# Fitting a minibinder to a bacterial gamma-glutamylcyclotransferase

The binder covers a patch of bacterial gamma-glutamylcyclotransferase where a short helix lies beside several strands. A proline, a methionine and a tryptophan offer nonpolar surface, with positively charged arginines nearby.

All structures here come from models, and their effects on binding are predicted rather than measured. Each variant of the 88-residue binder is built from, and compared with, the best design so far, called the baseline.

Target sequence: MLYFAYGSNLLPKQMQRRCPGARAVGRGKLDDWQLIFNTRGAANIVPKQGELIYGALWRFLPHHVGLMDLWEGVAHGVYRRAWVRVEQSDEKTRTAITYISDFTAPGHGRPHYITQAILPGADHFQLPDEFRTEIASWLPDRPIGASRPYLGRKAPRRPTSSK

Starting binder: MKDLTDEEMEQLDEFLELFLKAMDIIKKYISKIPKKDIKKILKFYKKLVDKLRKFEEDKGVSLKELKKDAKKFLKFLKKFDKKYGKDD

## K2N, D13V, L16D and E56F

Replacing K with N at position 2, D with V at 13, L with D at 16 and E with F at 56 gives a variant that ranks lower. It has no reliable docked structure. In the baseline, binder L16 rests against target M1, R81 and W83, and binder E56 forms a salt bridge with target R59. Losing either interaction could matter.

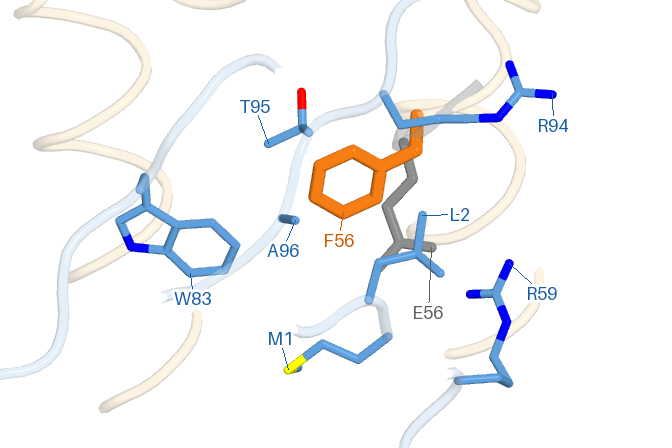
E to F at position 56 is overlaid near target M1, L2 and R59, with the old side chain gray, the new orange and the target blue. The close-ups each come from a single predicted structure, whose polar contacts are dashed; the discussion ignores those that don't recur across predictions.

## D58N

D to N at position 58 ranks lower. The aspartate pairs with target R85, whereas asparagine is similar in shape but uncharged. That may explain the drop, though the variant's placement is uncertain.

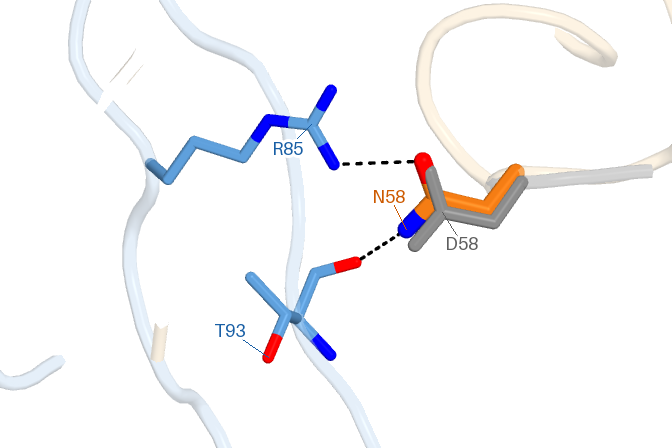
D to N at position 58 appears beside target R85 and T93.

## L52E

With L to E at position 52, the variant ranks far higher and becomes the baseline. Leucine touches target M1. Glutamate keeps that contact, hydrogen-bonds to the same residue's backbone, reaches target P62 and forms a salt bridge with target R59.

The binder also shifts, bringing its D3 and the backbone of its L4 into polar contact with target R85. The gain may therefore reflect the whole new arrangement.

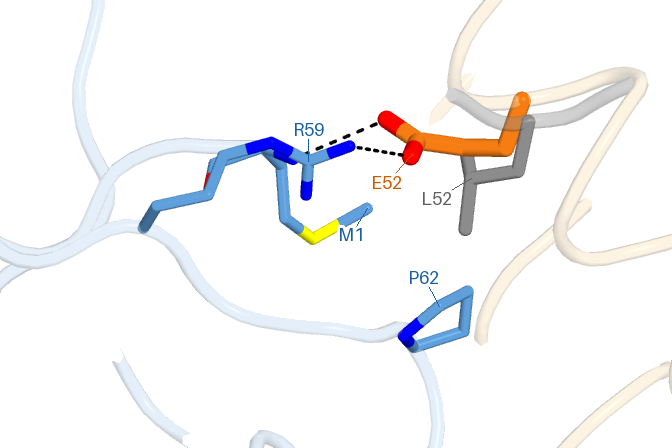
L to E at position 52 is overlaid near target M1, R59 and P62.

## M1L, D3L, D13T and F19W

This variant combines M to L at position 1, D to L at 3, D to T at 13 and F to W at 19, and it ranks lower. Removing the aspartates costs salt bridges to target R85, R157 and R158, a plausible penalty. Position 1 also leaves target M1, and position 19 leaves target H63.

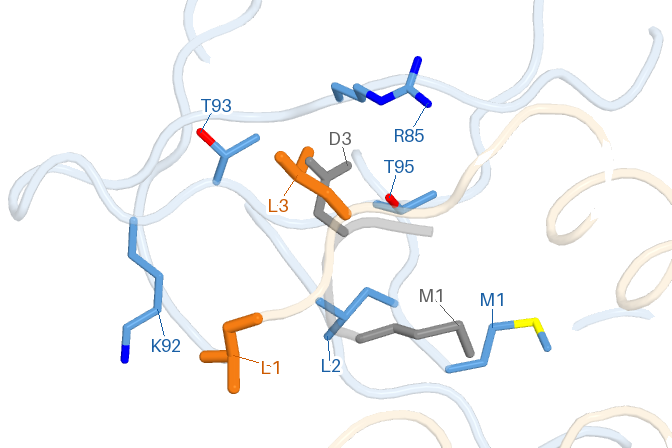
D to L at position 3 and M to L at 1 appear with target M1, R85 and T93.

## D13E, M23R and E56P

Together, D to E at position 13, M to R at 23 and E to P at 56 rank far lower. Binder E13 finds target R81, but binder R23 only grazes the surface. Proline gives up position 56's bonds to target M1 and R59 and may distort the binder's second helix.

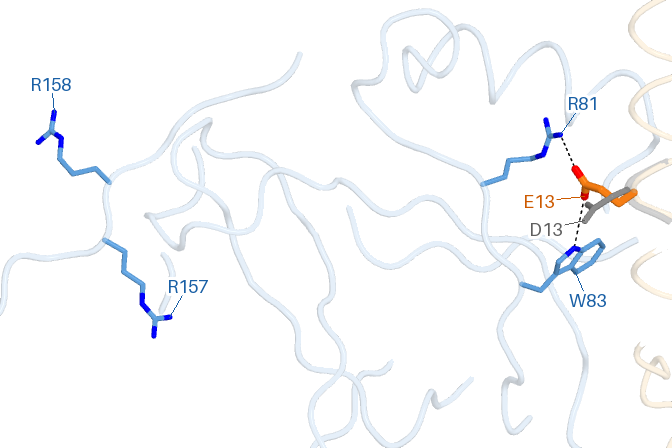
D to E at position 13 appears among target R81, W83, R157 and R158.

## D3P, L16R and F19Y

D to P at position 3, L to R at 16 and F to Y at 19 leave the design ranking far lower, without a dependable pose. Binder L16 normally lies against target M1 and V65, nonpolar neighbors that probably suit arginine poorly.

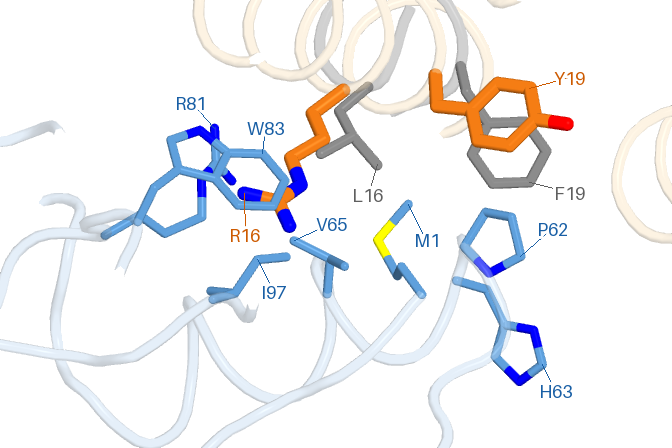
L to R at position 16 and F to Y at 19 are overlaid near target M1, P62 and V65.

## L4T

On its own, L to T at position 4 ranks lower. This loop residue keeps its backbone bond to target R85 and still touches target T95, but neighboring binder D3 loses its salt bridge. The smaller, polar side chain may seat the loop differently.

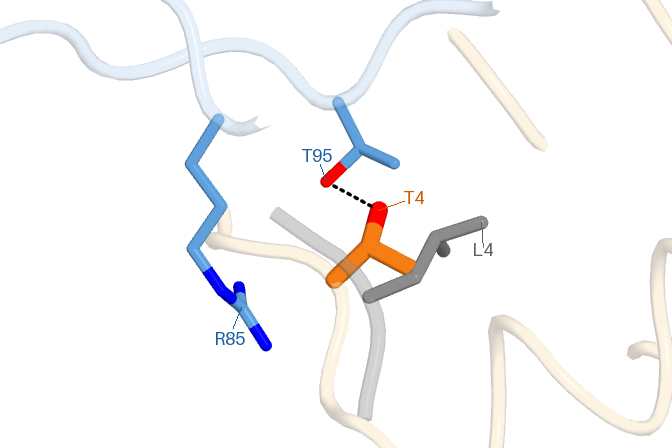
L to T at position 4 sits beside target R85 and T95.

## D81A

The variant with D to A at position 81 ranks far lower. Neither side chain, on the binder's third helix, makes lasting contact with the target. Yet the binder moves, and its L4 loses backbone bonds to target R85 and T95. Local contacts do not explain why.

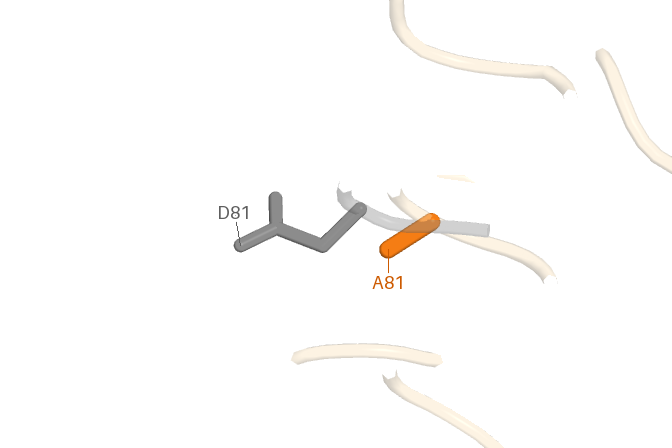
D to A at position 81 is overlaid, with no target residue near enough to draw.

## D3P, L16R and M23R

Combining D to P at position 3, L to R at 16 and M to R at 23 ranks far lower, and no trustworthy pose emerges. The replacements remove an acid that pairs with target R85 and add positive charge, which may be unwelcome near the target's arginines.

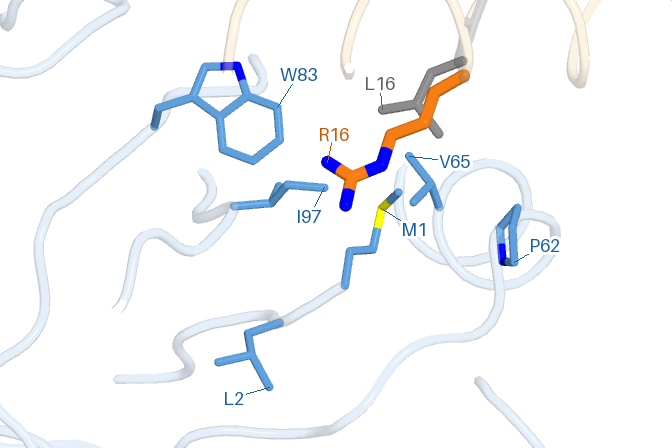
L to R at position 16 is overlaid near target M1, V65 and W83.

## M1F

M to F at position 1 ranks about level with the baseline and is not kept. The binder's first residue trades target M1 for target L2 and R59. As the binder shifts, its L4 loses backbone bonds while its D13 pairs with target R81, so gains and losses may cancel.

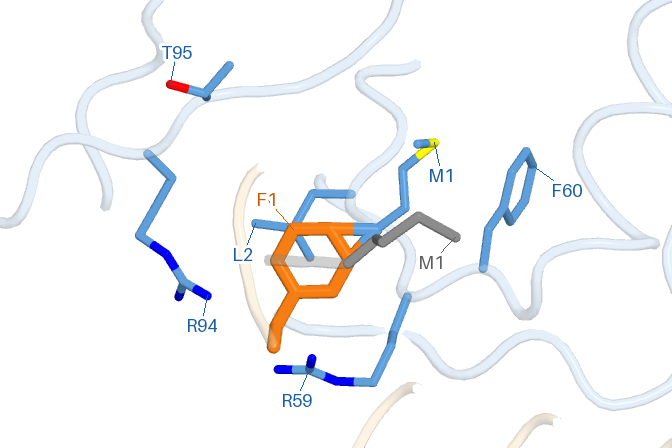
M to F at position 1 is overlaid near target M1, L2 and R59.

## L12F, K64E and E65D

With L to F at position 12, K to E at 64 and E to D at 65, the design ranks higher, and all three carry forward. On the first helix, leucine touches only target W83, while the larger ring also reaches target M1. That packing is a plausible contributor, although the other replacements, away from the interface, are not tested separately.

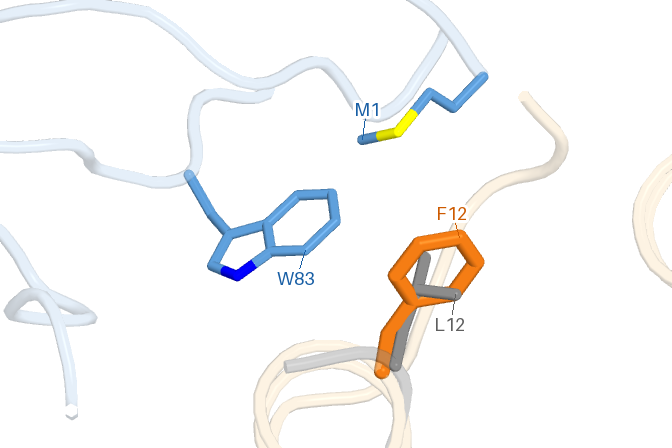
L to F at position 12 appears with target M1 and W83.

## L4R, E17D and Y45F

L to R at position 4, E to D at 17 and Y to F at 45 rank far lower as a set. Position 4 stops touching target W83, and position 45, lacking its hydroxyl, loses a hydrogen bond to target H63. Position 17 has no stable contact either way.

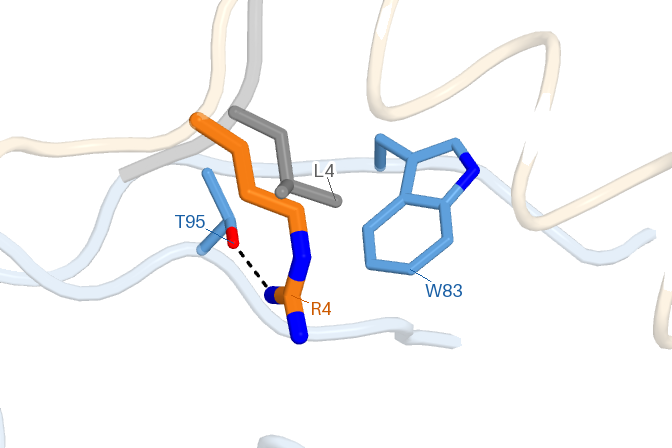
L to R at position 4 appears beside target W83 and T95.

## D6P, F12H, L20F and Y45R

A variant carrying D to P at position 6, F to H at 12, L to F at 20 and Y to R at 45 ranks far lower. The binder shifts, position 6 loses its salt bridge to target R85, and position 45 lets go of target H63. Binder F20 settles against target V65 and G66, apparently too little to compensate.

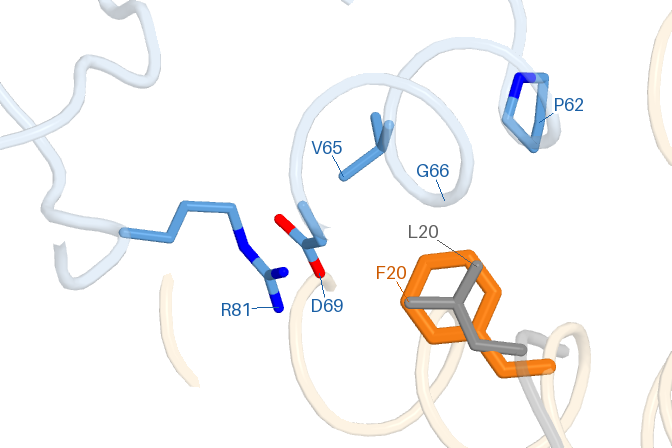
L to F at position 20 appears near target P62, V65 and G66.

## M9I, F44L and E52L

M to I at position 9, F to L at 44 and E to L at 52 rank higher together, giving a new baseline. Position 9 still touches target W83 and T95, and position 44 stays off the interface. The gain may come from elsewhere, as binder M23 and Y45 add packing against the target helix.

Why can leucine return at 52? By this stage the glutamate has lost its polar bonds and only touches target P62, which leucine does too.

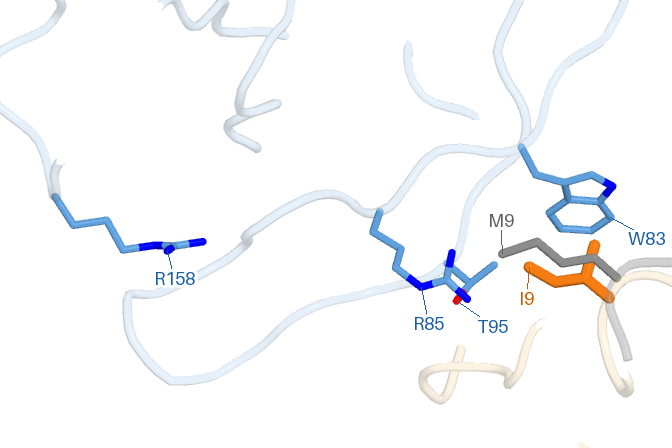
M to I at position 9 appears with target W83, R85 and T95.

## D6E, Q11E and L48I

The design ranks lower with D to E at position 6, Q to E at 11 and L to I at 48.

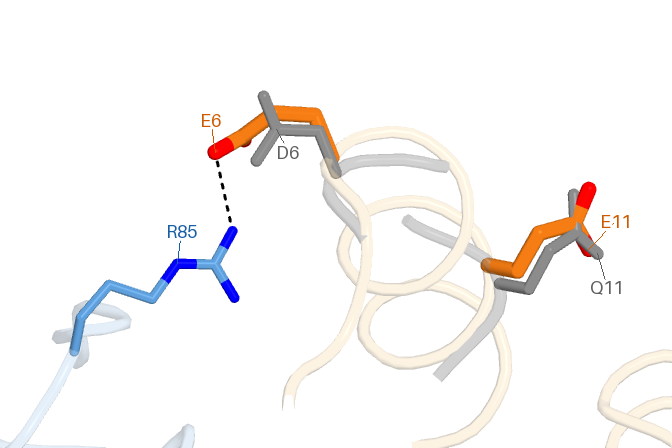
D to E at position 6 and Q to E at 11 are shown with target R85.

## L4M, M23V and E57D

L to M at position 4, M to V at 23 and E to D at 57 yield a variant that ranks far lower and cannot be placed with confidence. In the baseline, binder L4 lies against target T95, and binder M23 against target H63 and G66. Valine, shorter and less suited to helices, may not maintain the latter contacts.

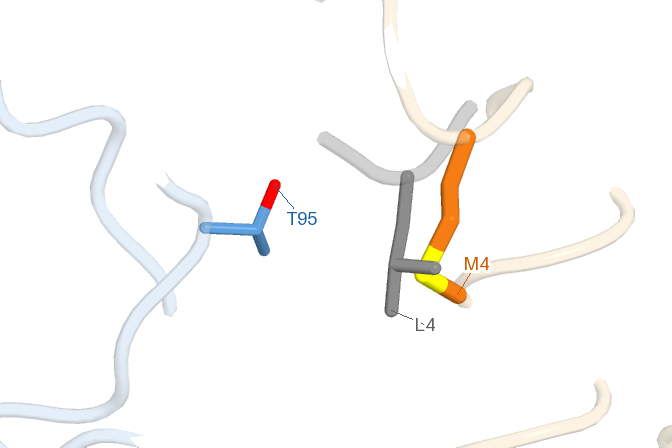
L to M at position 4 is overlaid beside target T95.

## D6E, Q11E, D13S and D69Q

With D to E at position 6, Q to E at 11, D to S at 13 and D to Q at 69, the variant ranks higher and is kept. Binder E6 preserves the salt bridge to target R85, and serine the hydrogen bond to target W83. Binder L16 now reaches that tryptophan too, perhaps given room by the smaller serine. Positions 11 and 69 make no lasting target contact.

The earlier variant with E6 and E11 also keeps that salt bridge, but its I48 loses leucine's light touch on target P62, and its M23 leaves target H63 and G66. The comparison casts suspicion on L to I at position 48 without isolating it.

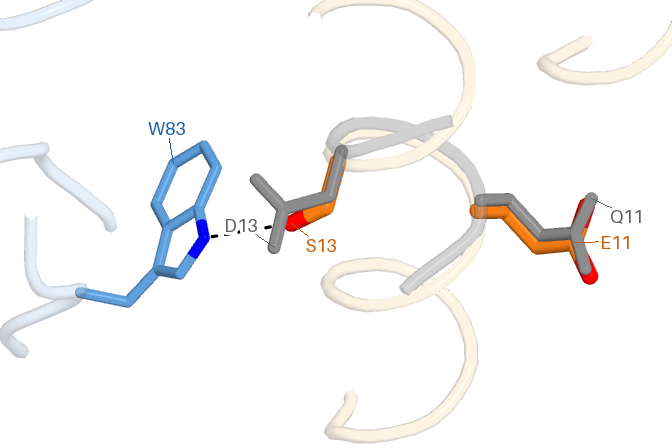
D to S at position 13 and Q to E at 11 are shown with target W83.

## The resulting design

This last variant is the best overall. It ranks far higher than the start, with a confidently predicted interface.

Final binder: MKDLTEEEIEEFSEFLELFLKAMDIIKKYISKIPKKDIKKILKLYKKLVDKLRKFEEDKGVSLEDLKKQAKKFLKFLKKFDKKYGKDD

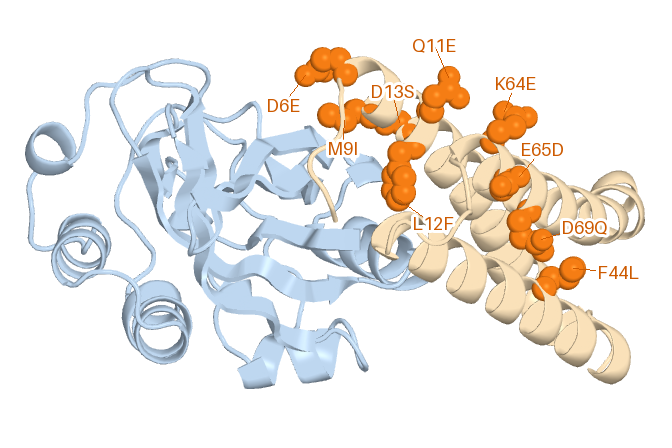
The whole complex shows the target in pale blue and the binder in pale orange, with side chains that differ from the start as orange spheres.

## What this target wants

The predictions favor nonpolar side chains at binder positions 9, 12 and 16 around target W83, with F12 and L16 also reaching target M1. Binder F19, L20, M23, L48 and L52 cover the target helix, while binder Y45 adds hydrogen bonds to target H63. A small polar residue at 13 can bond to target W83.

Around this center, they favor acids at binder positions 3 and 6 for target R85, at 17 for target R81 and at 56 for target R59. Leucine is the preferred residue among those tried at position 4, whose backbone bonds to the target strands. The choice between glutamate and leucine at 52 appears to depend on context.

Variants with proline at 3, 6 or 56, charge at 16, or arginine at 4, 23 or 45 all rank lower, so these look best avoided, although each comes bundled with other replacements. Even binder D81, away from the interface, is predicted to be worth keeping.